# Fitting a minibinder to holo-[acyl-carrier-protein] synthase

This site on holo-[acyl-carrier-protein] synthase posed a mixed chemical problem. Acidic and basic side chains lay beside aromatic and aliphatic ones, so covering the nonpolar surface could also strip water from charged groups. All structures and outcomes here were computed predictions, not experimental measurements.

Target sequence: MILGIGLDIVELERIKKALDKNHDAFSKRILTTSELVEWQEISNEGRKVEFLAGRFAVKEAAAKAFGTGIGEVSFQDVCVFKDAKGKPGIHLTGNAKKMAAEMAVEQTWVSITHSSTYAIAQVILEKIRT

Starting 90-residue binder: SEEELKRLIKELFSLLDDVKRIFGSDESKKLVKNIKKLFKSGEFRDENKYRDIQLEFIVLFAANPDISEDDREKVKKAFALYNKLHDKYS

Predicted starting complex, target first:
Amino acid sequence: MILGIGLDIVELERIKKALDKNHDAFSKRILTTSELVEWQEISNEGRKVEFLAGRFAVKEAAAKAFGTGIGEVSFQDVCVFKDAKGKPGIHLTGNAKKMAAEMAVEQTWVSITHSSTYAIAQVILEKIRT
Amino acid sequence: SEEELKRLIKELFSLLDDVKRIFGSDESKKLVKNIKKLFKSGEFRDENKYRDIQLEFIVLFAANPDISEDDREKVKKAFALYNKLHDKYS
Repeated sequence: MILGIGLDIVELERIKKALDKNHDAFSKRILTTSELVEWQEISNEGRKVEFLAGRFAVKEAAAKAFGTGIGEVSFQDVCVFKDAKGKPGIHLTGNAKKMAAEMAVEQTWVSITHSSTYAIAQVILEKIRT
Repeated sequence: SEEELKRLIKELFSLLDDVKRIFGSDESKKLVKNIKKLFKSGEFRDENKYRDIQLEFIVLFAANPDISEDDREKVKKAFALYNKLHDKYS
């Protein structure tokens, strides 16, 4: 049973402009500690913007799937990872974890795609039949 | 409902007055003015205009780490309500 769906689209140029205004503070506001480590290992500046935009879009999409937008679900509550096959997923912490438990969320699904201009992400919250 | 939306916009405008006072900068005054415009015109529903302002808010918040915890909570409430209104009513 699908409990929530969220979708977000963001222009890479908008993320780049925000990043250029305050590089360290902006990235730390959006990224978790583990994501920040991964991001800092990227050498290509275009790939860094793409990574940040993708993570931003996932966190926005997750917050929309919960029905709140970013606020009760913070950027720090959602940690994006890739599994051994490169498939994206999320770990929920803090208030987002509490909300997921209250909704009886048992599984999350994440998709990320990019063009030269946009990052797009979708998040699905699911209760699996037992 | 339209009544609930009007009430929430009023609440947002009150919280934004706190944001302006807390940060006190020309950047914060401009941001608050632009958010109020966005809601008065109904343009908070437009994805591009919403996103531009949202990112300006994030940058401003990130640039001011030294505010008190109480003030930080007021800024977080304003930001949360800004995003919620776009999400719920767009």

Each candidate was made from the parent, the best design at that point, and compared with it. Residues belong to the binder unless marked as the target's.

## The charged end of helix 3

The computed guess was that Asp52 to Gln weakened binding. Asp52 had rested against target Arg14 in a salt bridge, whereas neutral Gln only grazed it. Asn48 and Arg51 also lost contact with that arginine, suggesting that the charge pair had held it in place for its neighbours.

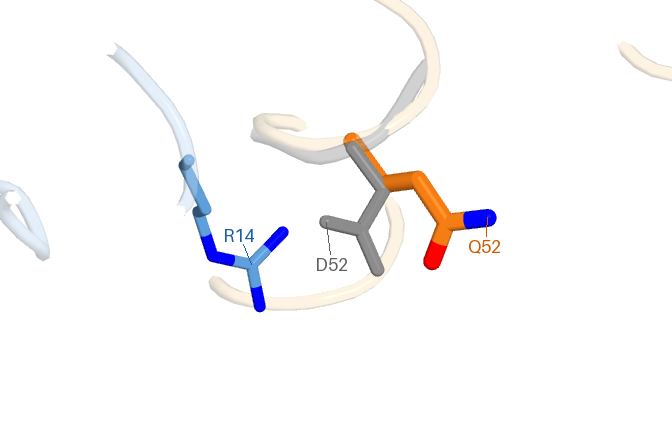
Asp52 to Gln beside target Arg14, with the old side chain gray, the new one orange and the target blue. Dashes in these pictures mark polar contacts in a single prediction; the text goes by what most predictions agree on, which may be fewer bonds.

Our model estimated that Tyr50 to Lys greatly diminished binding. Tyr50 had made no steady target contact, and the candidate could not be placed reliably, so contacts did not explain the result. The ring may have supported the binder's own fold.

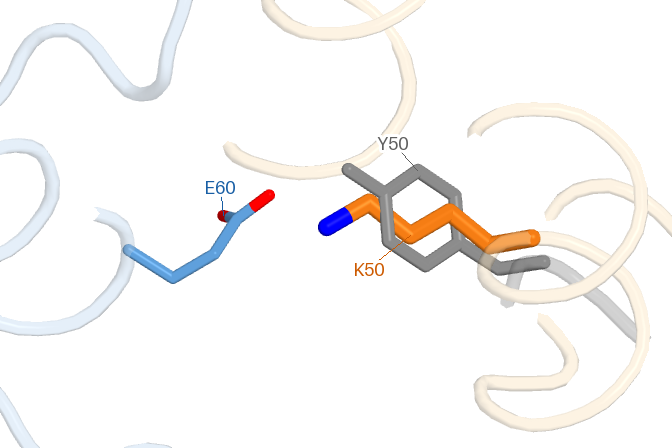
Tyr50 to Lys, shown with target Glu60.

On a quick pass, Arg51 to Leu with Asp52 to Glu seemed to hurt predicted binding badly. Arg51 had formed salt bridges with target Asp8 and Glu60, which Leu could not replace. Glu kept the charge at position 52 but lengthened its reach. No dependable complex emerged, and the mutations' effects could not be separated.

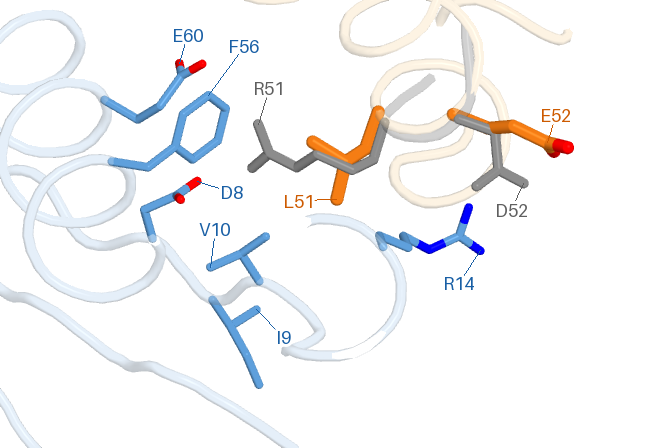
Arg51 to Leu and Asp52 to Glu near target Asp8, Arg14 and Glu60.

## Helix 4 and the target loop

The expected effect of Asp87 to Val on affinity was strongly beneficial. Asp87 had only skimmed target Lys64 and the loop from Gly67 to Gly69, while Val settled against that lysine. A small nonpolar group probably suited the lysine's hydrocarbon stem better than a carboxylate that had formed no salt bridge. This candidate became the parent.

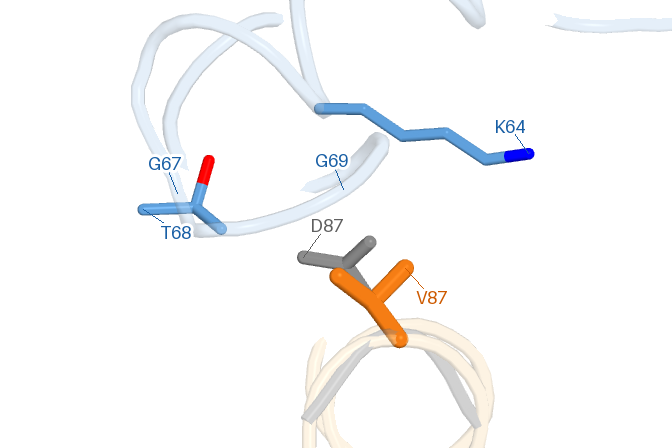
Asp87 to Val beside target Lys64, Gly67, Thr68 and Gly69.

## Along the face of helix 3

Arg51 to Leu with Ala62 to Tyr: predicted binding deteriorated versus the parent. Leu lay against target Val10, Arg14 and Phe56 but gave up the salt bridges to target Asp8 and Glu60. Tyr62 reached target Phe75 and made a backbone hydrogen bond to target Arg29, while Glu47 paired with target Lys64. These gains apparently fell short of the losses.

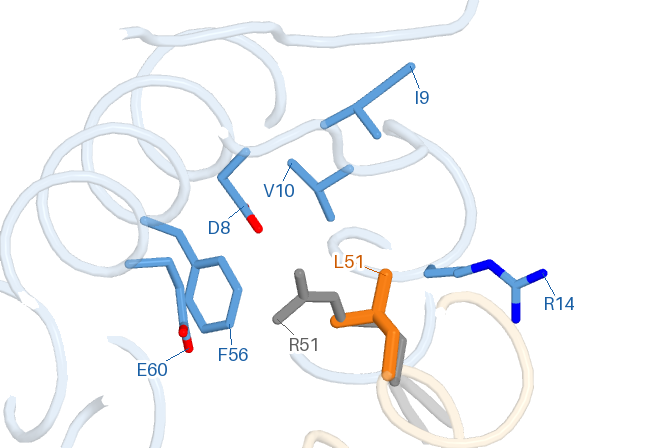
Arg51 to Leu among target Asp8, Val10, Arg14, Phe56 and Glu60.

The prediction for Glu47 to Tyr with Arg51 to Trp was much weaker binding. Tyr replaced a like-charge encounter with target Asp8 by hydrogen bonds to it and to the target's Ile9 backbone. Trp covered target Val10, Arg14 and Phe56 but offered the nearby acids no countercharge, which seemed the likelier cost.

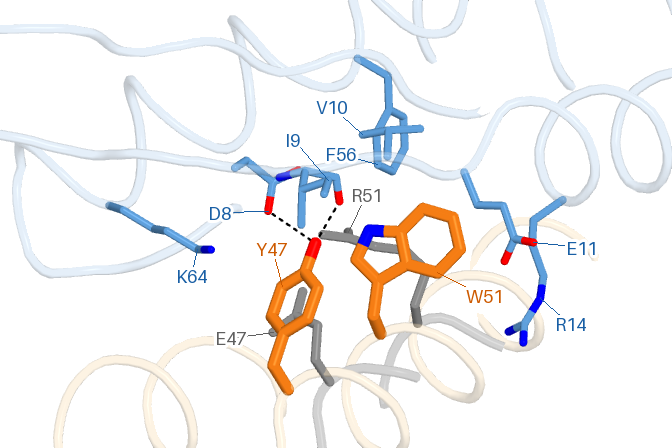
Glu47 to Tyr and Arg51 to Trp near target Asp8, Ile9, Arg14 and Phe56.

Our model estimated that Ala62 to Ser left binding about the same. Ser stayed against target Ala25 but no longer touched target Arg29, suggesting some tolerance at this position. The parent kept Ala.

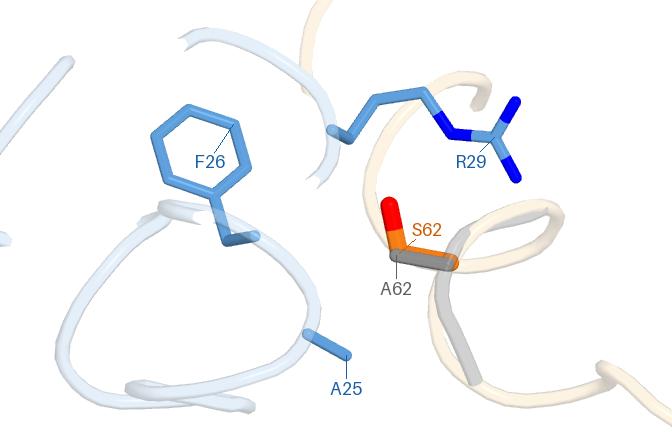
Ala62 to Ser beside target Ala25, Phe26 and Arg29.

At a glance, Arg51 to Ile with Ala80 to Leu appeared very harmful to modelled binding. No trustworthy arrangement was found. Ile could not supply the Arg51 salt bridges, and Leu may have crowded the spot where Ala80, on helix 4, had met target Gly71.

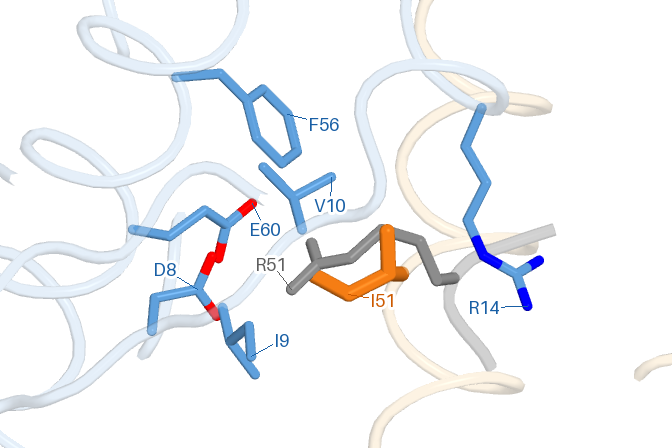
Arg51 to Ile among target Asp8, Arg14, Phe56 and Glu60.

The predicted effect of Gln54 to Trp with Phe79 to Thr on affinity was detrimental. Trp kept a hydrogen bond to target Glu60 and added packing against target Ile70 and Phe75. On helix 4, Thr79 lost the slight touch on target Phe75, and elsewhere Arg51 slipped off target Arg14. The contacts did not settle which mutation was responsible.

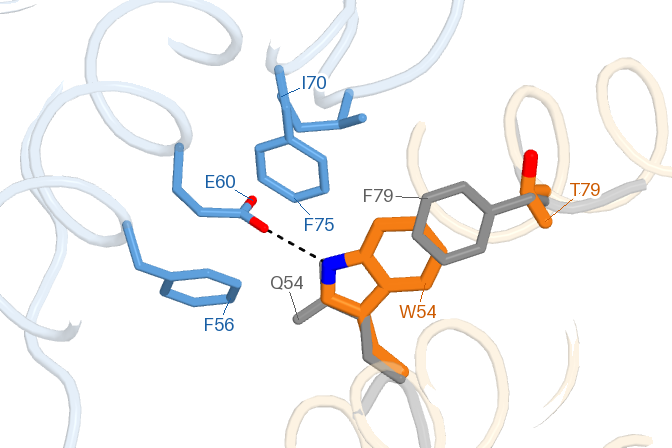
Gln54 to Trp and Phe79 to Thr near target Phe56, Glu60, Ile70 and Phe75.

Gln54 to His with Val59 to Ile: computed binding fell far below the parent's. His still hydrogen-bonded to target Glu60. Val59 had touched target Ala18, Lys21 and Phe26, but Ile kept only the alanine, and Asp52 stopped packing against target Arg14. A poorer fit seemed plausible, though it hardly explained so large a drop.

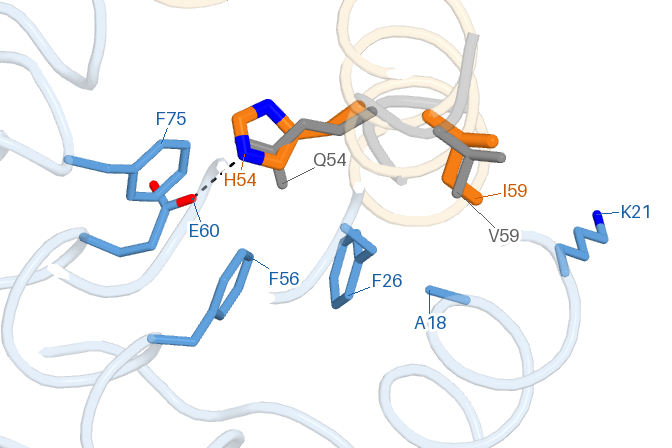
Gln54 to His and Val59 to Ile near target Ala18, Lys21, Phe26 and Glu60.

## The hydrophobic patch and the rims

The model's guess was that Ala62 to Phe with Asn83 to Val weakened binding sharply. The binder's placement became uncertain. Val could not reproduce the Asn83 hydrogen bond to the target's Ile70 backbone. Phe added bulk, but Tyr had been accommodated there earlier, so size alone was a doubtful explanation.

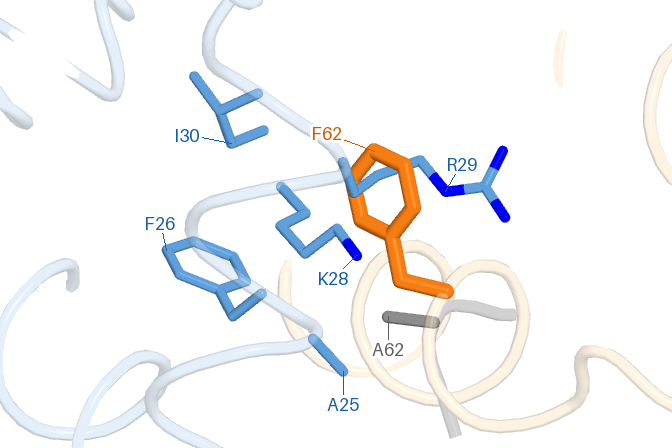
Ala62 to Phe, overlaid on the parent's pose, near target Ala25, Phe26 and Arg29.

Our model estimated that Val59 to Asn with Phe61 to Ile boosted binding. Asn traded nonpolar contacts for hydrogen bonds to the target's Ala18 backbone and Asn22, while Ile61 leaned on target Arg29 as Phe had. The new bonds offered a plausible reason, although neither mutation was tested alone. Both joined Val87 in the new parent.

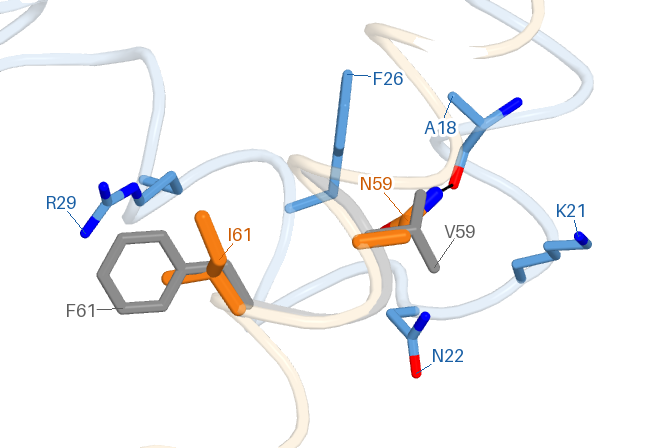
Val59 to Asn and Phe61 to Ile near target Ala18, Asn22 and Arg29.

A quick look at Ser28 to Ala with Lys84 to Phe suggested a large loss of predicted binding. Ser28, on helix 2, had no lasting target contact, and Lys84, on helix 4, had only brushed target Thr68. Without a credible complex, the cause remained unclear.

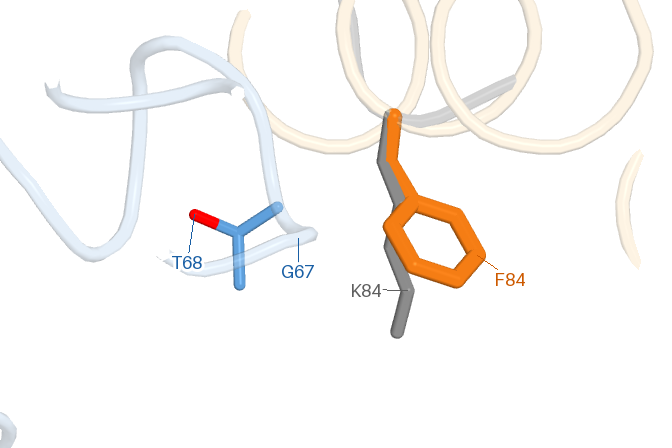
Lys84 to Phe, overlaid on the parent's pose, beside target Gly67 and Thr68.

The expected effect of Ile58 to Arg with Ala62 to Leu on affinity was severely detrimental. Ile58 had nestled among target Phe26, Ile30, Phe56 and Phe75, and the candidate found no convincing fit. Burying a charge there was probably costly, though Leu62 may have contributed.

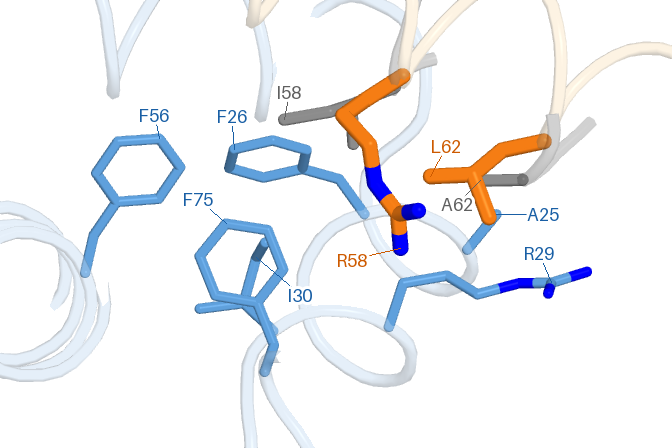
Ile58 to Arg and Ala62 to Leu near target Phe26, Arg29, Ile30, Phe56 and Phe75.

Leu38 to Met with Ala62 to Asp: predicted binding held roughly steady. Position 38, on helix 2, made no steady target contact either way. Asp62 gained a salt bridge with target Arg29, perhaps offset as Ile58 left target Ile30 and Phe56 and Asn59 lost its hydrogen bond to target Asn22. Neither mutation was kept.

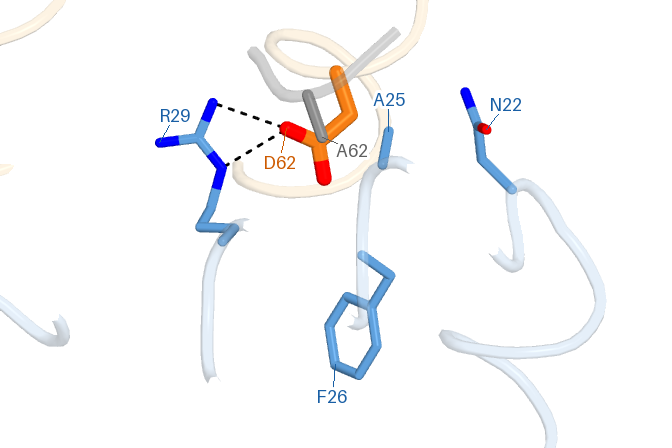
Ala62 to Asp beside target Asn22, Ala25, Phe26 and Arg29.

The prediction was that Leu55 to Gln greatly weakened binding. Leu55, in the middle of helix 3, had filled the space between target Arg14, Ala18, Phe26 and Phe56. With Gln, no reliable binding mode emerged, probably because an amide was poorly suited to that largely nonpolar hollow.

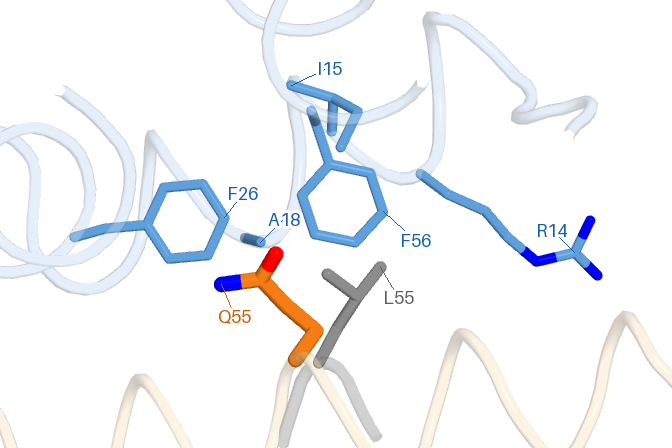
Leu55 to Gln, overlaid on the parent's pose, among target Arg14, Ala18, Phe26 and Phe56.

## The whole interface

The best design carried Val59 to Asn, Phe61 to Ile and Asp87 to Val. It was predicted to bind far better than the start, with a confidently modelled interface.

Final sequence: SEEELKRLIKELFSLLDDVKRIFGSDESKKLVKNIKKLFKSGEFRDENKYRDIQLEFINLIAANPDISEDDREKVKKAFALYNKLHVKYS

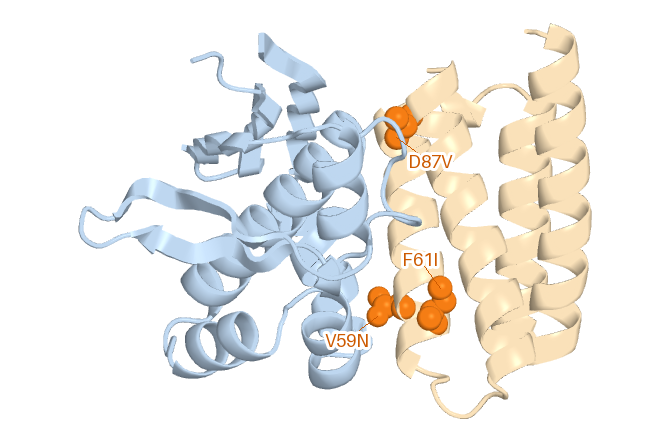
The final complex, with the target pale blue, the binder pale orange and side chains that differ from the start as orange spheres.

The predictions favored a nonpolar centre, with Leu55 and Ile58 against target Phe26 and Phe56, flanked by matched polar groups. These were Arg51 for target Asp8 and Glu60, Asp52 for target Arg14, and the Gln54 amide for target Glu60. At the rims, they favored hydrogen-bonding Asn59 together with aliphatic Ile61, and a small hydrophobic residue at position 87 against target Lys64. Small Ala80 and hydrogen-bonding Asn83 remained against the target loop, while position 62 tolerated Ser or Asp without clear gain.

The predictions disfavored polar groups in the centre, a neutral amide at position 52 and Lys in place of Tyr50. Every candidate lacking Arg51 also fared worse, although each carried a second mutation, a caveat that applied to positions 54, 58, 80 and 83 as well.